Designing a minibinder against a bacterial cAMP-binding protein

The target is the bacterial "cAMP-binding protein-catabolite gene activator and regulatory subunit of cAMP-dependent protein kinase".

Target sequence: MPLSKGDIVLVPFPFSDLSQTKLRPAVILWVDSQGQDVTVCFISSRNIDQISPEEVALIPEDPEFSETGLKVASKIRVTKIVTIDRKLLQRRLG

Starting binder: MSEEDKKIMREFAEKILKEFEKGRREGDLDGGIEIIINILNELEKKVDLPEHIRLIIMLLKVLPSGSKRHRAIKAALVRNIIKLMRQ

All the structures and binding outcomes we discuss are computed, and none comes from a measurement.

We begin with V62S, which gives a better predicted binder. At this position in the binder's third helix, valine and serine alike only graze target Lys5. Elsewhere, binder Arg71 gains a salt bridge to target Glu67, while binder Pro64 leaves target Lys5, so the benefit may be indirect. We carry Ser62 forward.

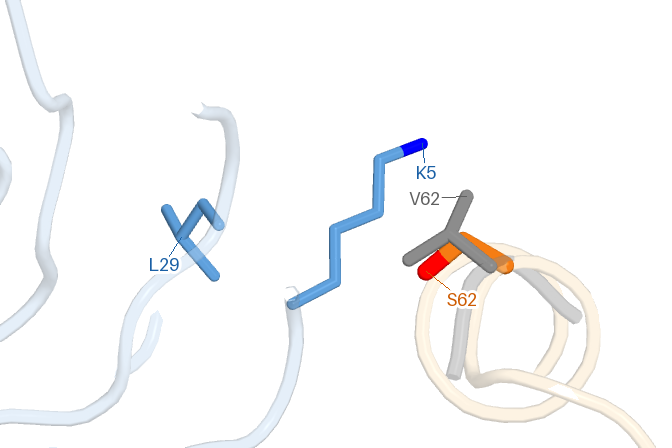
V62S beside target Lys5 and Leu29, with the old side chain gray, the new one orange and target residues blue. Each close-up shows one of several predicted models, with close polar atoms joined by dashes; some don't hold up in repeat predictions, and the text doesn't count them.

Adding L63H/P64Y/I73V lowers predicted affinity. In the binder's loop, Leu63 rests against target Lys5, whereas His63 only brushes the surface and Tyr64 finds no steady partner. In the fourth helix, shortening Ile73 to valine keeps target Val27 but loses target Ile8. Thinner packing is a plausible cause, though we cannot single out one substitution.

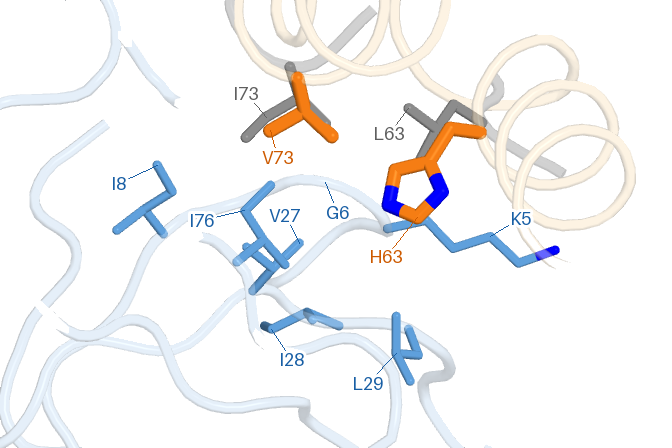
I73V and L63H among target Lys5, Ile8, Val27 and Leu29.

H70F, on its own, is a large predicted loss. His70, in the binder's fourth helix, hydrogen-bonds to target Asp7 and the backbone of target Lys5. Phenylalanine lies against target Lys5 and Gly6 but can make neither bond, which probably leaves a bulky ring covering unsatisfied polar groups.

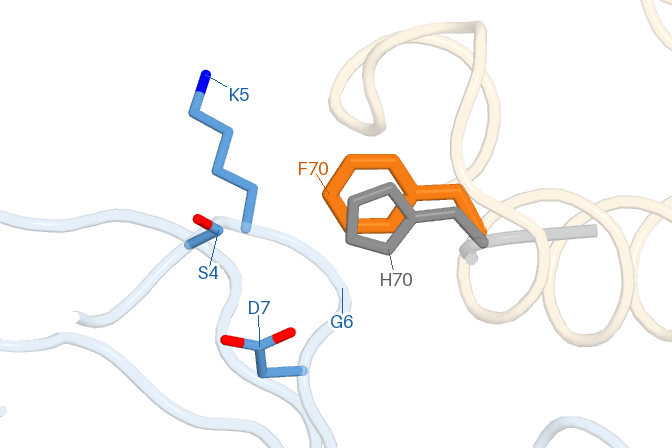
H70F beside target Lys5, Gly6 and Asp7.

The mutant I56V/A72T/A76G underperforms badly in silico. Beforehand, binder Ile56 touches target Val56, and binder Ala72 touches target Glu64. Afterward, the binder cannot be placed reliably, so we have no new contacts to read. Glycine at 76 might loosen the fourth helix, but that is conjecture.

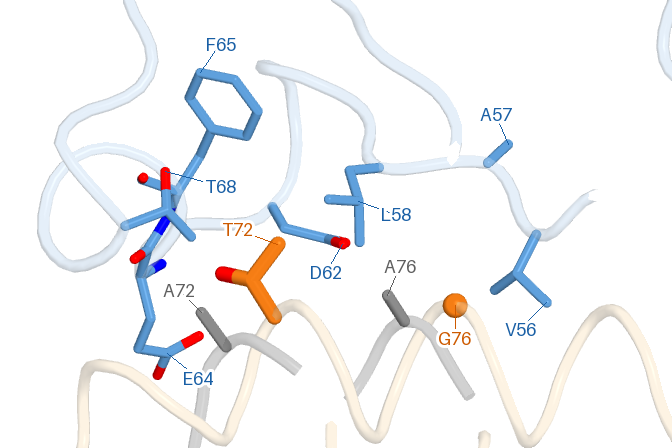
A72T and A76G near target Val56, Leu58 and Glu64.

With R69E/L77V/R79Y, predicted affinity is far lower. These fourth-helix substitutions remove the salt bridges from Arg69 to target Asp7 and from Arg79 to target Asp62, and shorten the leucine that meets target Val56. No dependable complex emerges. Losing positive charge while adding a glutamate plausibly clashes with this acidic surface.

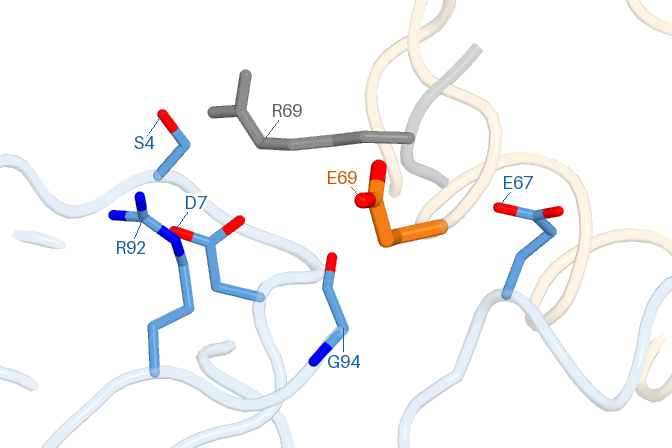
R69E near target Asp7, Glu67 and Arg92.

R69Q/H70L/R79V is a much poorer predicted binder as well. Binder Gln69 finds target Ile8, Thr68 and the backbone of Leu93. However, binder Leu70 lacks the histidine's hydrogen bonds, and target Asp62 loses its salt bridges to both binder Arg79 and Arg24. Those polar losses likely outweigh the new contacts.

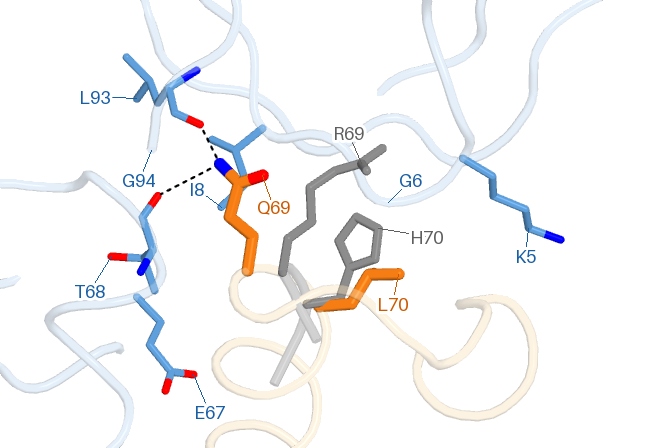
R69Q and H70L near target Gly6, Ile8, Thr68 and Leu93, with the old binder laid onto the new pose.

The single substitution I73M brings a large predicted loss. Methionine keeps the isoleucine's contacts with target Ile8 and Val27 and adds target Ile76, so contacts alone do not explain it. Perhaps this hydrophobic patch prefers the shape of a branched, less flexible side chain.

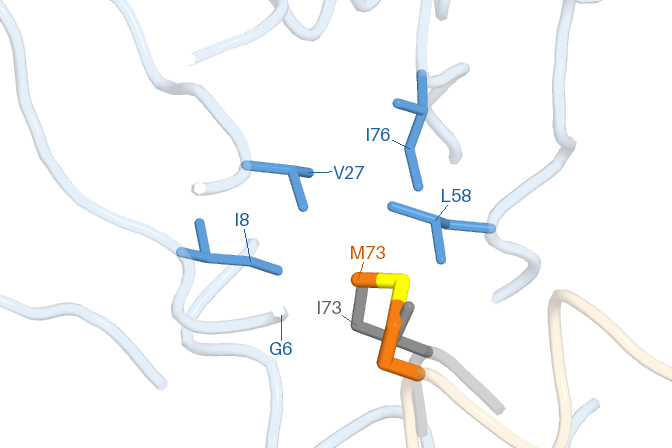
I73M among target Ile8, Val27 and Ile76.

Back in the third helix, S62E underperforms the best design so far in silico. Glutamate forms a salt bridge with target Lys5, which serine hardly reaches. The loss has no evident cause in the contacts, although a surface ion pair often fails to repay the cost of shedding water.

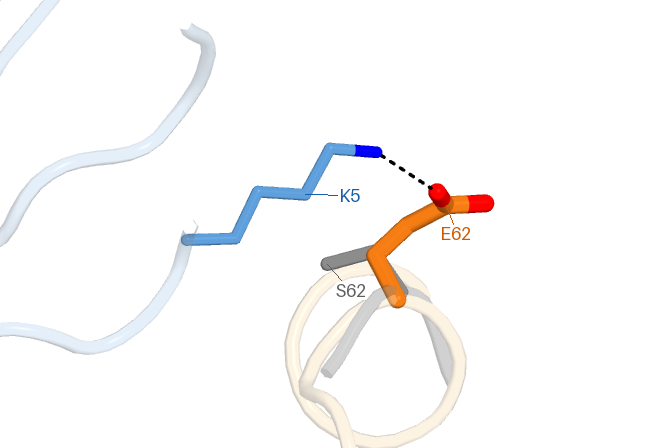
S62E beside target Lys5.

L63N/R79H/N80H gives lower predicted affinity. The binder shifts into a different pose, with its Asn63 hydrogen-bonded to target Lys5. Position 79 exchanges target Ala57, Ile59 and Asp62 for target Thr79, and position 80 leaves target Val56. Losing the arginine's anchor may be what lets the binder move.

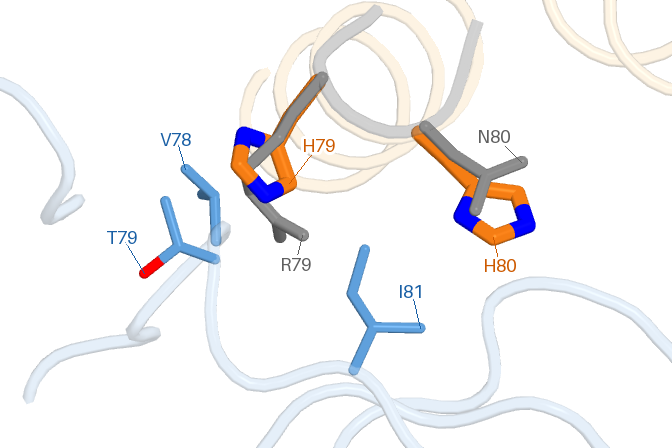
R79H and N80H near target Val78, Thr79 and Ile81, with the old binder laid onto the new pose.

Next, L59I/A72R/A75V makes a far poorer predicted binder, with no trustworthy placement on the target. Binder Ala72 and Ala75 both sit against target Glu64. An arginine looks attractive beside a glutamate, but there may be room only for small side chains. We cannot separate that from the change at 59.

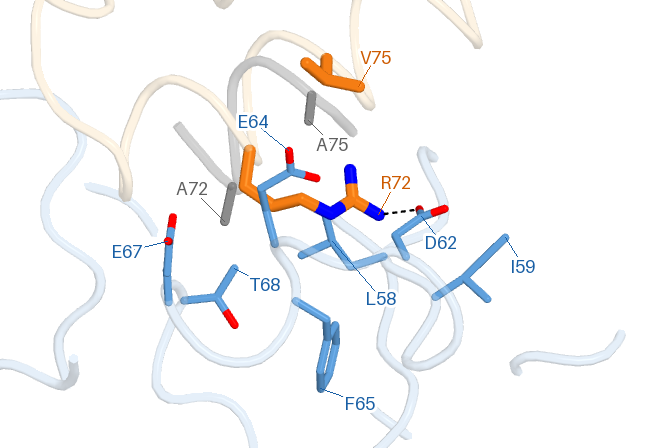
A72R and A75V near target Asp62, Glu64 and Glu67.

H70R/L77I/R79K is a predicted loss. Binder Arg70 replaces the histidine's hydrogen bonds with a salt bridge to target Asp7, and binder Ile77 still meets target Val56. Binder Lys79 keeps the bridge to target Asp62 but releases target Ala57 and Ile59. The bridge from binder Arg71 to target Glu67 also disappears, leaving several possible causes.

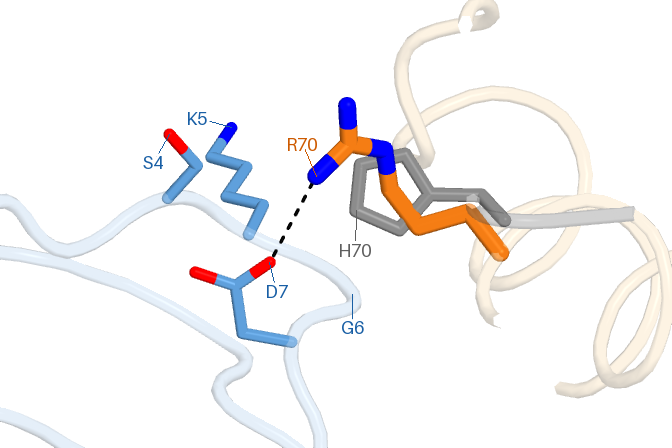
H70R beside target Gly6 and Asp7.

I35V/L59M/H70A outperforms the best design so far in silico. Position 35, in the binder's second helix, has no steady target contact either way. In the third helix, Leu59 only skims target Leu29 and Val78, while methionine settles against both and reaches target Cys41 and Ile76. That packing may pay for the hydrogen bonds lost at 70, where alanine, unlike phenylalanine or leucine, could leave room for water. We keep all three substitutions, without knowing each one's share.

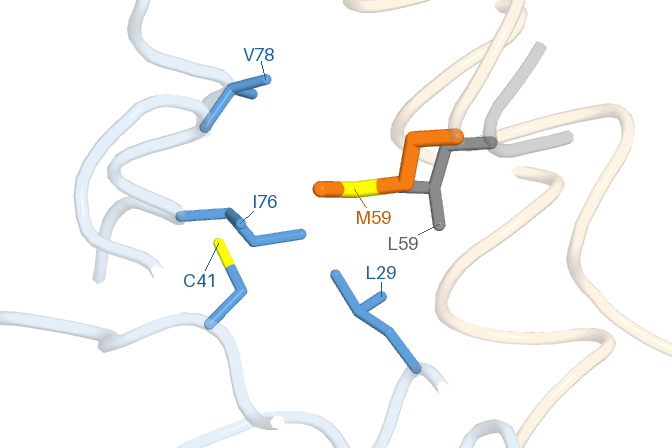
L59M among target Leu29, Cys41, Ile76 and Val78.

On this new background, H52F/L55M/I73T lowers predicted affinity. In the binder's third helix, Phe52 touches target Pro53 just as histidine does, and Met55 moves onto target Thr79. Binder Thr73, though, scarcely reaches target Ile8, Val27 and Ile76, all of which isoleucine engages. A smaller, polar side chain on that hydrophobic patch is the likeliest problem.

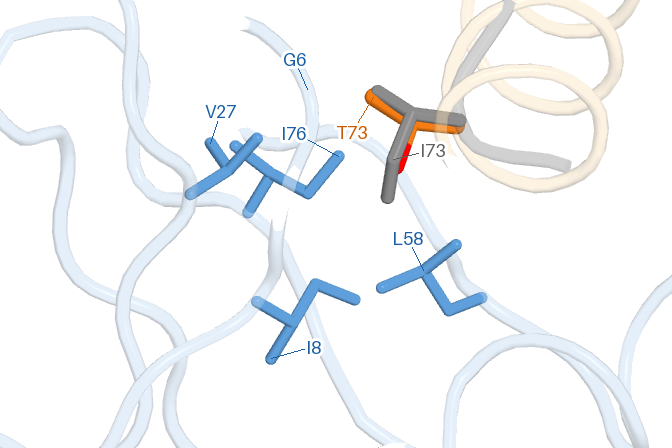
I73T among target Ile8, Val27, Leu58 and Ile76.

For R24E/L29Q/R79F, the predicted loss is large. In the binder's first helix, Arg24 gives up its salt bridge to target Glu64, and in the second, position 29 loses contact with that same glutamate. Binder Phe79 reaches target Pro63 but cannot pair with target Asp62. Again, this acidic stretch seems to need positive partners.

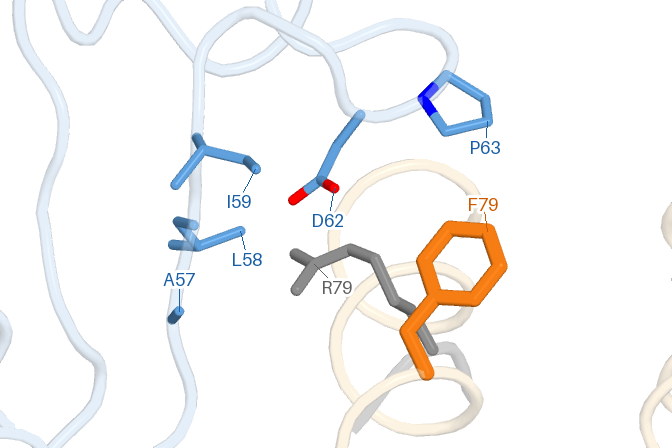
R79F near target Ile59, Asp62 and Pro63.

R79K alone leaves predicted affinity essentially unchanged. Lysine loses the arginine's contact with target Ile59 but preserves the salt bridge to target Asp62, suggesting that charge matters most here. The best design so far retains arginine.

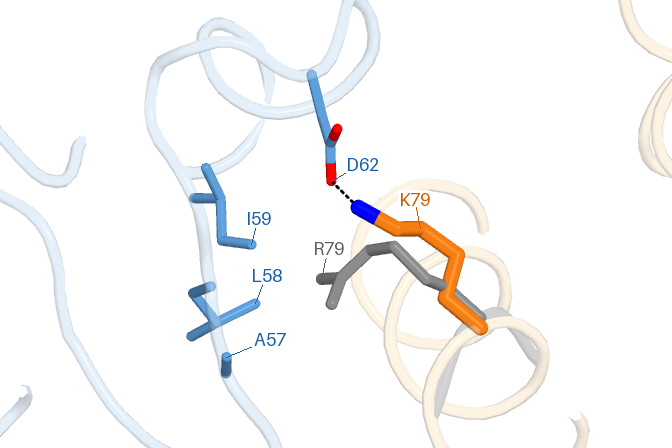
R79K near target Ile59 and Asp62.

R69T/R79K/N80K delivers a predicted gain. Binder Arg69 pairs with target Asp7 but also sits near the like charge of target Arg92. Threonine gives up both interactions, nestles against target Asp7, Ile8 and Gly94, and hydrogen-bonds to the backbone of target Glu67. Binder Lys80 keeps the asparagine's contact with target Val56, adds target Pro53, and hydrogen-bonds to the backbone of target Ser52 and Glu55. Since R79K alone is neutral, the gain probably comes from position 69, position 80 or both. All three are kept.

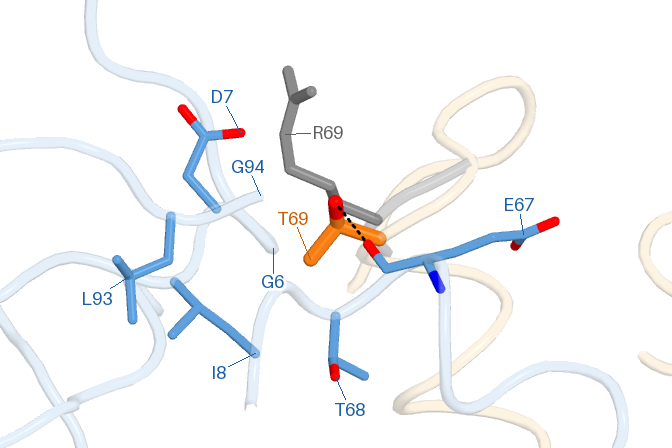
R69T among target Asp7, Ile8, Glu67 and Gly94.

The best design overall carries I35V/L59M/V62S/R69T/H70A/R79K/N80K. It is a far better predicted binder than the start, and its interface is modelled with confidence.

Final binder: MSEEDKKIMREFAEKILKEFEKGRREGDLDGGIEVIINILNELEKKVDLPEHIRLIIMMLKSLPSGSKTARAIKAALVKKIIKLMRQ

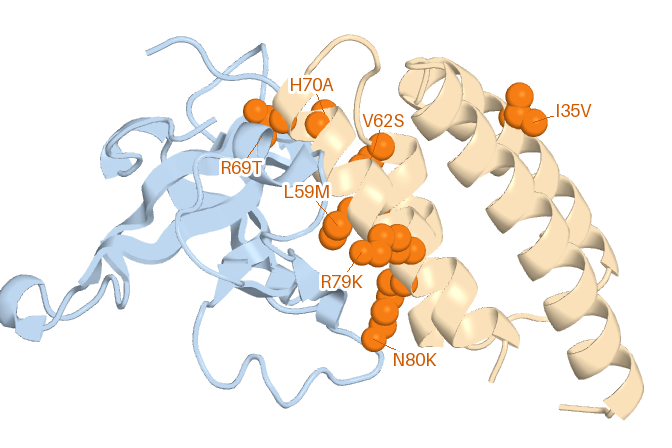
The final complex, with the target pale blue, the binder pale orange and side chains that differ from the start as orange spheres.

So what does this target want? The predictions favor a well-fitted hydrophobic center, with binder Met59 on target Leu29, Cys41 and Val78, binder Ile73 on target Ile8 and Val27, and binder Ile56 and Leu77 on target Val56. They favor positive side chains at binder positions 24 and 79, facing target Asp62 and Glu64, with either lysine or arginine at 79. They also favor serine at binder position 62 and, as part of a combination, binder Thr69 and Lys80 hydrogen-bonding to the target's backbone.

The predictions argue against replacing binder Ile73, placing a bulky nonpolar group at 70, putting glutamate at 62, or stripping positive charge from opposite the acidic stretch. More tentatively, since the evidence comes from combined substitutions, they favor leaving binder positions 72, 75 and 76 as alanine.